# Mutating an antibody Fv against a RelE/StbE family toxin

The target is a type II toxin-antitoxin system mRNA interferase toxin of the RelE/StbE family, from Lactobacillaceae.

Target sequence: MKVFKTKQFDKNFQKYVRSDGDKEKFIQALLILTDGRKLPKNEYHDHQLLHQRNGVRDFHLASDLVVVYYRIIEDRIEFLDVGPHSKVFKKFRKF

Starting Fv, numbered sequentially along each chain: VH: QVQLQQSGPEDVKPGASVKISCKASGYSITESNNLLNWVKQSPGKGLEWLAHIIDEDFPYYNPSLKSRATLTVDKSSSTVYLELRSLTSEDSSVYYCARTYRSYNKPDSTYWGQGTTVTVSS VL: DIVMTQTPSSLPVSLGDQASISCRSSQSLSLFSEYNFLEWYLQKPGQSPKLLIYKASNRASGVPDRFSGSGSGTDFTLKISRVEAEDLGIYYCFQGFLAPMTFGAGTKLELK

The predicted pose of the binder on its target:
């Protein structure tokens, strides 16, 4: 398994993922994902993004803090962006 | 204070199973940010990570175990069990449990049990 | 699997010497520049391992300031500024980033 992240993800992580709790929740999510497991639905609300290529998903670190990532099972994870739902949603909606 | 108390030494024959325990005190084994790990050390050798469990629900096993291991959690006694099946002389080792607390901003910590010696002899 | 290459395998010293141990990983252990999934452990004869350094450069509680960790990404170093008798034993680097988690082969710090 390999883990990648975009420059946009790095930038926005520093900007939006500010609380200790949100950072810790992300580290836990990373561990679960890299173990090849699905994120717990009650905690992360993980789901596939409609109208995106297969494998693009998002999960929540907080009520208005969303991580978008791309996953190929047993191969790779790529973190694409993170931020408020409205900002992330605007970016990943199709026309 | 975090403490991990492991079960005593085991002498077993090839092909048998063993179930070793790791009782935690000073923290809840179901708390977030905690991983409980199992580590093997053969006589005169280095350390080999065997498995961990995130909470009580997500065990991960080193492929080197060849599906011969099972982790279980007993919440009521704060105890994690490692069962090893189909033992061979290569499984003769000291087995450690270790609790890792991992935090982005707070200090990380790892506390180790005293080790459990398993001897497999014919 | 992430391979952890630790050098040297044996490091003979005199008390009071500076000691330096290298650990190299086959993949980056960095998540953002400030978070490295790299730990250093000391195991003395007959004892369980003890955490010395977490996140590559942070001393664990109770660890003397003569121990320092440095590095990021794939290259990491543990230094002991003045070796004391209590520092003798086997040092391991460990990656906690990707399962299966892996240790280096160990470095035995011993008297000349």
């Amino acid at each position: 398994m390999k883990v990648f992240k975009t420059k946009q993800f790095d930038k926005n992580f520093q900007k939006y993922v500010r609380s200790d709790g949100d950072k810790e929740k992300f580290i836990q999510a990373l561990l679960i994902l890299t173990d090849g497991r699905k994120l717990p639905k009650n905690e992360y609300h993980d789901h596939q993004l409609l109208h995106q290529r297969n494998g693009v998903r998002d999960f929540h670190l907080a009520s208005d803090l969303v991580v978008v990532y791309y996953r190929i099972i047993e191969d790779r994870i790529e973190f694409l962006d993170v931020g408020p739902h409205s900002k992330v949603f605007k970016k990943f909606r199709k026309f | 204070q975090v403490q991990l108390q492991q079960s005593g030494p085991e002498d077993v024959k090839p092909g048998a199973s063993v179930k070793i325990s790791c009782k935690a005190s000073g923290y809840s084994i179901t708390e977030s940010n905690n991983l409980l790990n199992w580590v093997k050390q053969s006589p005169g050798k280095g350390l080999e990570w065997l498995a961990h469990i995130i909470d009580e629900d997500f065990p991960y096993y080193n492929p080197s175990l060849k599906s011969r291991a099972t982790l279980t959690v007993d919440k009521s006694s704060s105890t994690v069990y490692l069962e090893l099946r189909s033992l061979t002389s290569e499984d003769s080792s000291v087995y450690y449990c270790a609790r890792t607390y991992r935090s982005y901003n707070k200090p990380d910590s790892t506390y180790w049990g005293q080790g459990t010696t398993v001897t497999v002899s014919s | 699997d992430i391979v952890m290459t630790q050098t040297p395998s044996s490091l003979p010293v005199s008390l009071g010497d500076q000691a330096s141990i290298s650990c190299r990983s086959s993949q980056s252990l960095s998540l953002f520049s400030e978070y490295n999934f790299l730990e250093w452990y000391l195991q003395k004869p007959g004892q369980s391992p003890k955490l010395l350094i977490y996140k590559a450069s942070n001393r664990a509680s109770g660890v003397p300031d003569r121990f320092s960790g440095s590095g990021s990404g794939t290259d990491f170093t543990l230094k002991i500024s003045r070796v004391e008798a209590e520092d003798l034993g086997i040092y391991y680097c460990f990656q906690g980033f990707l399962a299966p988690m892996t240790f280096g082969a160990g470095t035995k710090l011993e008297l000349k």

All structures and binding effects here are computed rather than measured, and may be mistaken.

## VH P59Y + VH S103K

The backbone of VH P59 hydrogen-bonds to target R37, and VH S103 hydrogen-bonds to target E24. Against the starting design, this candidate is predicted to be about equivalent, so the lead is unchanged.

VH Y59 keeps the backbone bond, which needs no particular side chain. VH K103 rests against E24 without forming a salt bridge. Gains around VH Y104 may offset hydrophobic contacts lost elsewhere.

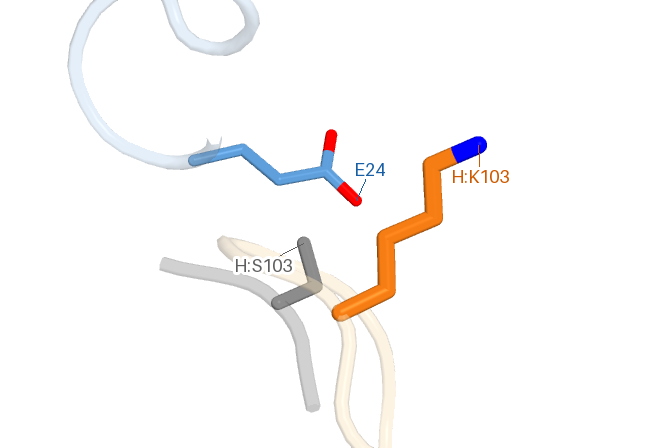
VH S103K beside target E24, with the old side chain gray, the new one orange and target residues blue. Throughout, dashed lines are the polar contacts of just the one model drawn; the discussion ignores those that don't recur across predictions.

## VH Y60S + VL F37G

VH Y60 lies against target D35, and VL F37 against target L30. Should this pair be adopted, the target is expected to be held more weakly, so it is dropped.

VH S60 still reaches D35, but VL G37 has no side chain to cover L30. That lost hydrophobic contact is the likelier cost.

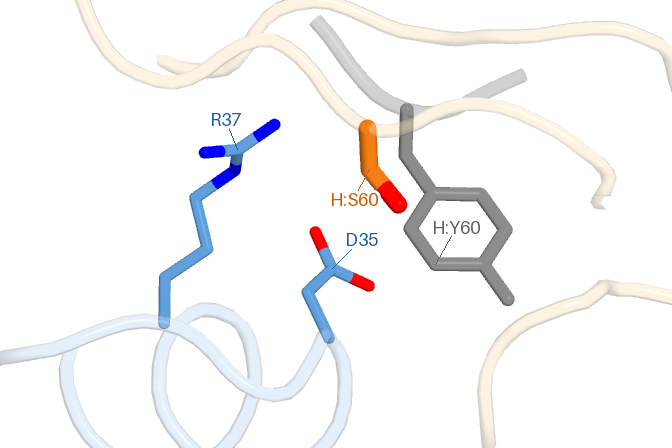
VH Y60S with target D35 and R37.

## VH I54L + VH R102Y

VH I54 touches target L31 and I32, while VH R102 leans on target I27. Here the predicted consequence is that binding improves, and the candidate becomes the current lead.

VH L54 keeps both partners, and VH Y102 settles on L31. An uncharged side chain plausibly suits this greasy helix face better than arginine, though either mutation could be responsible.

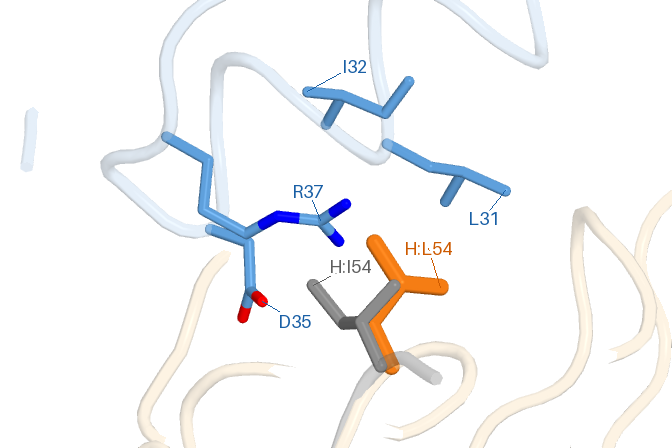
VH I54L near target L31, I32, D35 and R37, with the old binder laid onto the new pose.

## VH Y104Q + VL L98V

VH Y104 packs against target K23, hydrogen-bonds to it, and bonds to target E24 through its backbone. VL L98 touches target T34. In the model, this pair seems to diminish affinity sharply, and it is discarded.

VH Q104 touches target D20 and K23 but loses the K23 hydrogen bond, and VL V98 trades T34 for target M1. Both the ring and the longer leucine may matter.

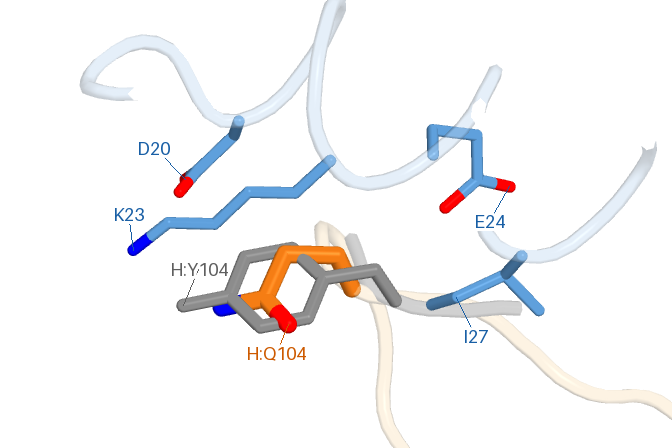
VH Y104Q with target D20, K23, E24 and I27.

## VH Y104S + VL F37M

These mutations replace the VH ring on target K23 and the VL ring on target L30. The model expects binding to fall, so the current lead stays.

VH S104 adds hydrogen bonds to target E24 and the D20 backbone, while VL M37 leaves L30 and only grazes target L31. Exposed hydrogen bonds compete with water and probably cannot repay the lost aromatic packing.

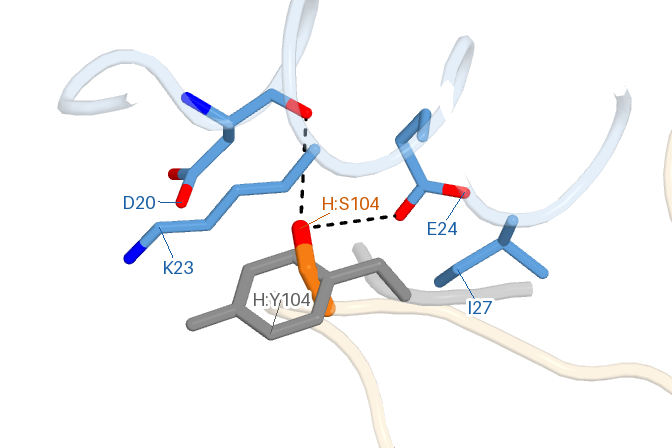
VH Y104S with target D20, K23, E24 and I27.

## VH S32T + VH Y104Q + VL S30V

VH S32 and VL S30 only brush target Q28 and K5, respectively, whereas VH Y104 engages target K23 and E24. Set against the current lead, this variant is predicted to be a far weaker binder and is rejected.

The model cannot place it reliably, so no contacts explain the result. The recurring loss of VH Y104 is a suspect.

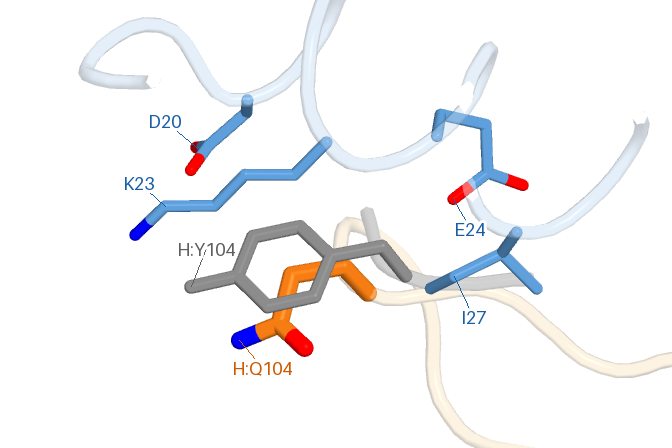
VH Y104Q with target D20, K23, E24 and I27.

## VH L54V + VH Y104P + VL S33N

VH L54 covers target L31 and I32, VH Y104 holds target K23 and E24, and VL S33 hydrogen-bonds to target Q14. Versus the current lead, predicted binding is much weaker, and none of these mutations is kept.

No trustworthy pose emerges. Proline lacks both an aromatic ring and a backbone NH, and may distort CDR-H3, but its share of the damage is unknown.

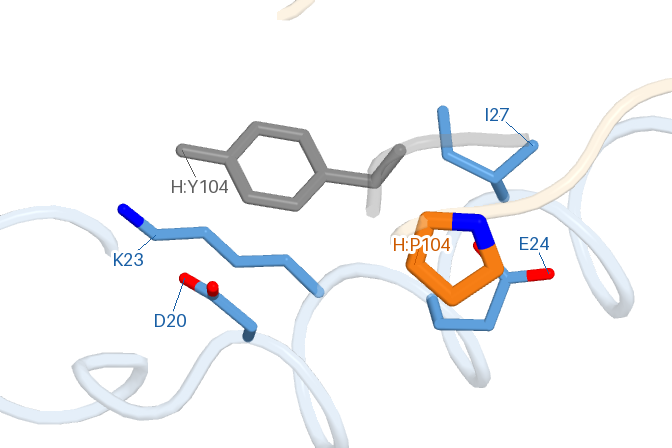
VH Y104P with target D20, K23, E24 and I27, the variant laid onto the earlier design's pose.

## VH L35F + VH F58H

VH L35 has no lasting target contact in the current lead, and VH F58 rests on target R37. With this pair adopted, the model expects the target to be held more tightly, making it the new lead.

VH F35 reaches target L31, and VH H58 stays on R37. The larger ring at VH 35 may fill space that leucine left open, though histidine could also contribute.

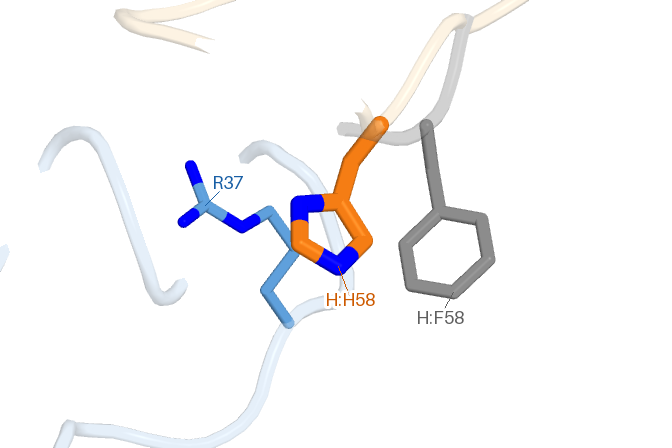
VH F58H beside target R37.

## VH Y60V + VH N105T + VL A99P

VH Y60 now only skims target D35, VH N105 hydrogen-bonds to target E24 and the D20 backbone, and VL A99 has no steady partner. The computed consequence is that binding improves, and all three mutations carry forward.

VH T105 gives up the D20 bond but keeps those to E24, and packs against D20, K23 and E24. VH V60 lightly touches D35, and VL P99 brushes target T34 and D35. Threonine's snug fit or proline's stiffening of CDR-L3 could explain the gain.

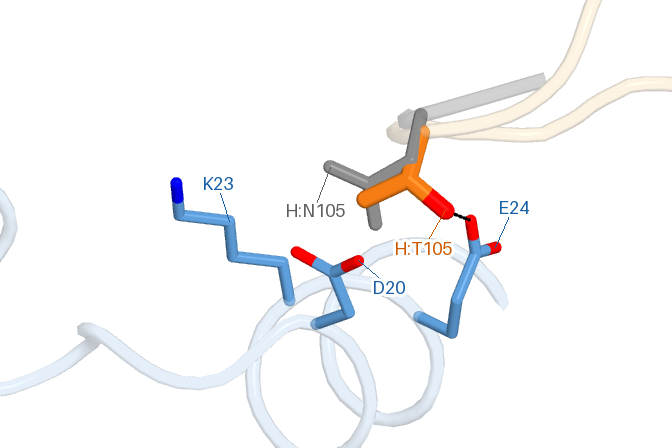
VH N105T with target D20, K23 and E24.

## VH N33R + VL F32V

VH N33 touches target Q28 and L31, and VL F32 sits among target K5, F9 and F13. The pair seems to leave predicted affinity intact, and the current lead stands.

VH R33 adds a salt bridge to target E24, while VL V32 touches F13 and F26. The bridge may offset the smaller hydrophobe, or both changes may matter little.

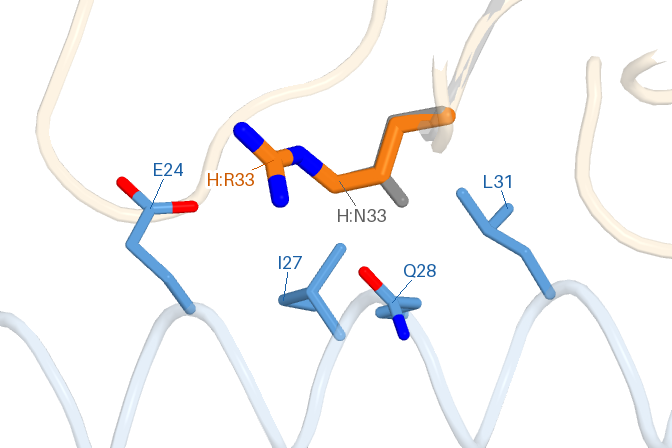
VH N33R with target E24, I27, Q28 and L31.

## VL Y35W + VL L98G

VL Y35 lies on target I27, and VL L98 on target T34. For this pair, the model expects binding to fall steeply, so it is set aside.

VL W35 still meets I27, but VL G98 loses T34, and VH Y104 slips off target F13. Glycine may strip packing and loosen CDR-L3, or tryptophan may crowd its neighbors.

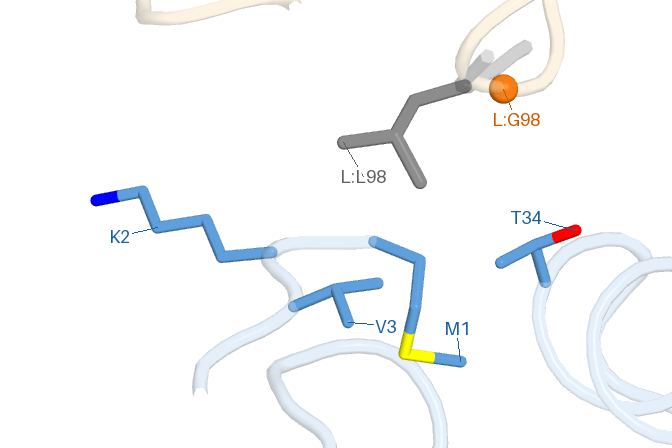
VL L98G with target M1, K2, V3 and T34.

## VL Q27W + VL L31R

VL Q27 grazes target M1 and K2. VL L31 nestles against target F26 and L30, with a backbone hydrogen bond to target K5. Set against the current lead, the variant is modelled as a much weaker binder and is not kept.

VL W27 finds target K2 and F4. VL R31 keeps the K5 bond and adds one to the target V3 backbone, but abandons F26 and L30. That hydrophobic patch probably favors a compact, nonpolar side chain.

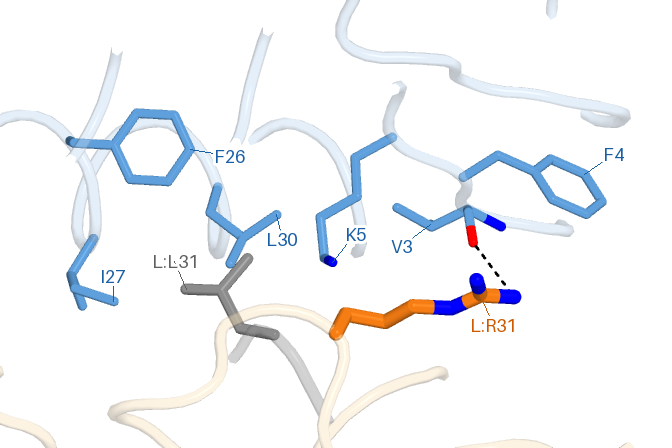
VL L31R with target V3, F4, K5, F26, I27 and L30.

## VH D57F + VH Y102I

VH D57 makes no consistent contact, and VH Y102 covers target L31. Versus the current lead, the prediction is equivalent binding, so nothing carries forward.

VH F57 reaches target I32 and R37 as VH H58 loses R37, perhaps an even exchange. VH I102 still covers L31, suggesting that a ring is optional there.

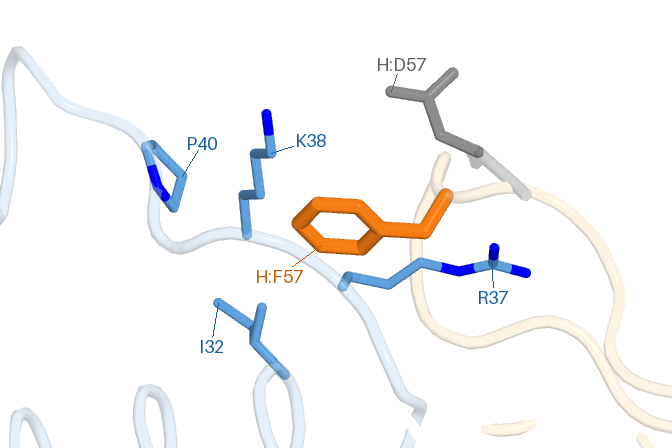
VH D57F with target I32, R37, K38 and P40.

## VL S30K + VL L31Y + VL Y35W

VL S30 skims target K5, VL L31 bonds to K5 and contacts target F26 and L30, and VL Y35 touches target I27. Should these mutations be adopted, the target is predicted to be held far more weakly, so they are discarded.

VL K30 makes no stable contact, and VL W35 stays on I27. VL Y31 moves to target V3, giving up all of leucine's partners. Tyrosine may be too bulky here, although tryptophan, now seen in two large declines, is also suspect.

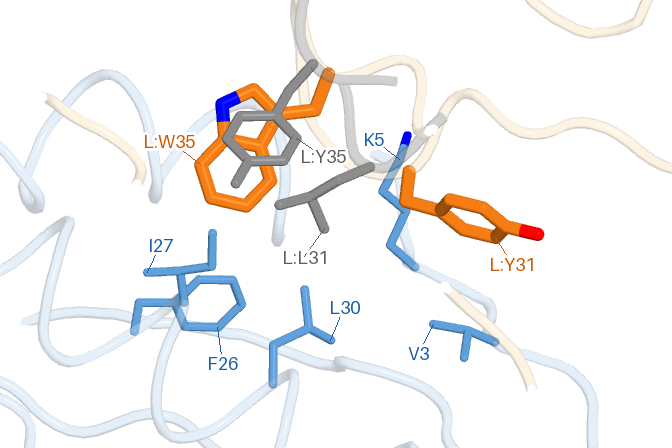
VL L31Y + VL Y35W with target V3, K5, F26, I27 and L30.

## VH L54D + VH Y102F

VH L54 touches target L31 and I32, and VH Y102 also touches L31. The predicted consequence is that binding holds, and the current lead remains.

VH D54 trades its packing for a salt bridge to target R37, but sits near the like charge of target D35, so the effects may cancel. VH F102 stays on L31, suggesting that the hydroxyl is dispensable.

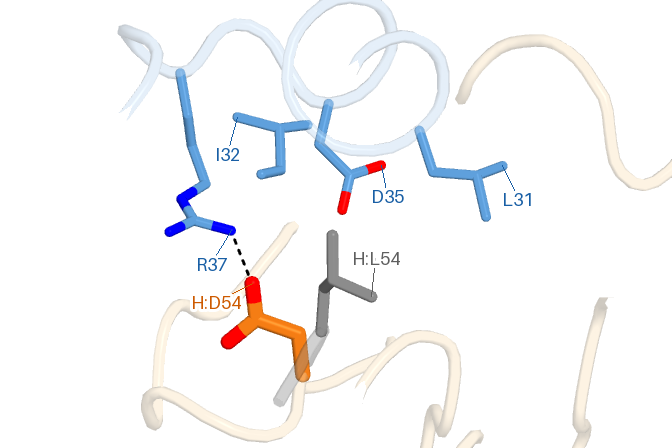
VH L54D with target L31, I32, D35 and R37.

## VH S103T + VH Y104D + VL L98F

VH S103 and the VH Y104 backbone hydrogen-bond to target E24. Y104 also packs against target F13, K23 and I27, and VL L98 touches target T34. By prediction, these mutations seem to diminish affinity severely, and they are rejected.

The pose is too uncertain to interpret. Aspartate would remove the ring and bring negative charge near target D20 and E24, but the other mutations may also hurt.

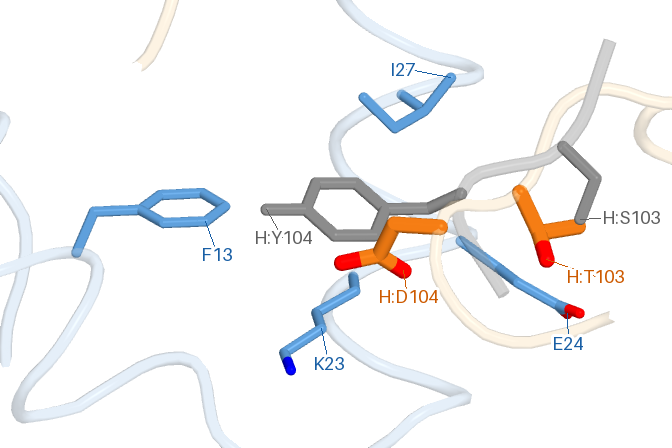
VH Y104D + VH S103T with target F13, K23, E24 and I27.

## VH N33G + VL F32I + VL F97L

VH N33 contacts target Q28 and L31, VL F32 contacts target K5, F9 and F13, and VL F97 contacts target V3. For this candidate, the model expects binding to hold, leaving the current lead in place.

The VH G33 backbone hydrogen-bonds to Q28, and VL I32 meets target F13, F26 and I27. VL L97 moves to target L30 and makes a backbone bond to T34. These smaller residues apparently find enough substitute contacts.

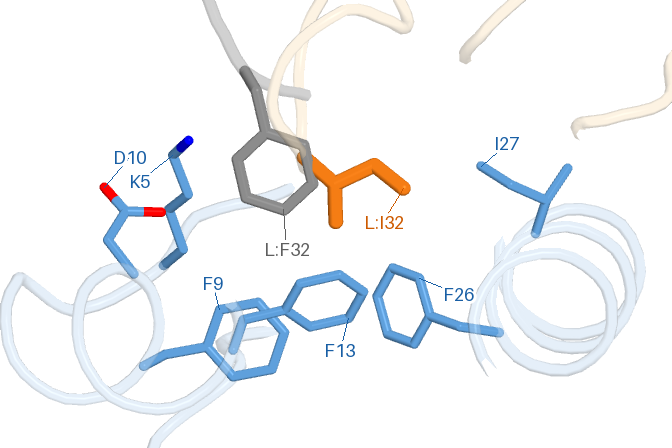
VL F32I with target K5, F9, D10, F13, F26 and I27.

## The final design and what the target favors

The best design carries VH L35F + I54L + F58H + Y60V + R102Y + N105T and VL A99P. Its pose is modelled confidently, and it is predicted to bind far better than the starting Fv.

Final sequence: VH: QVQLQQSGPEDVKPGASVKISCKASGYSITESNNFLNWVKQSPGKGLEWLAHILDEDHPVYNPSLKSRATLTVDKSSSTVYLELRSLTSEDSSVYYCARTYYSYTKPDSTYWGQGTTVTVSS VL: DIVMTQTPSSLPVSLGDQASISCRSSQSLSLFSEYNFLEWYLQKPGQSPKLLIYKASNRASGVPDRFSGSGSGTDFTLKISRVEAEDLGIYYCFQGFLPPMTFGAGTKLELK

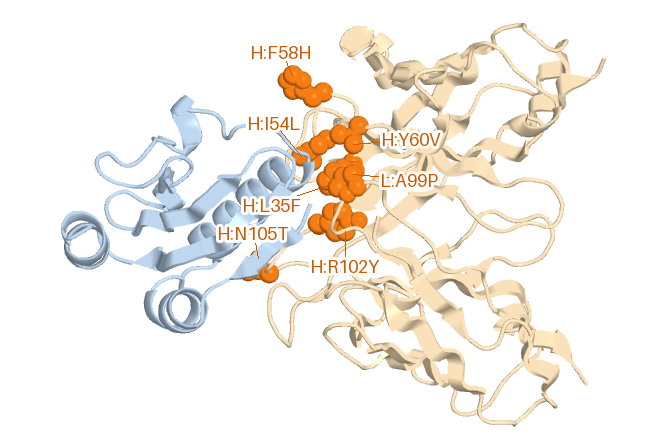
The final complex, with the target pale blue, the binder pale orange and side chains that differ from the start as orange spheres.

The predictions favor nonpolar cover over the target's helical stretch from F26 to I32. VH F35, L54 and Y102 gather around target L31, VL L31 and F37 cover target L30, and VL Y35 meets target I27. VH 102 appears to accept tyrosine, phenylalanine or isoleucine, and VL 32 accepts smaller hydrophobes near target F13.

At the polar edges, the predictions favor the small hydroxyl side chains of VH S103 and T105 at target E24, with VH H52 bonding to target D35 and VH H58 against target R37. Added salt bridges bring no net predicted gain in these candidates.

The positions to preserve are VH Y104 and VL L31, Y35, F37 and L98, since every candidate altering one is predicted to bind more weakly. Mutations always come in groups here, so individual effects remain inferences. Still, the predictions argue against losing the ring at VH 104, placing charge or bulk at VL 31, enlarging VL 35, or shrinking VL 37 or 98.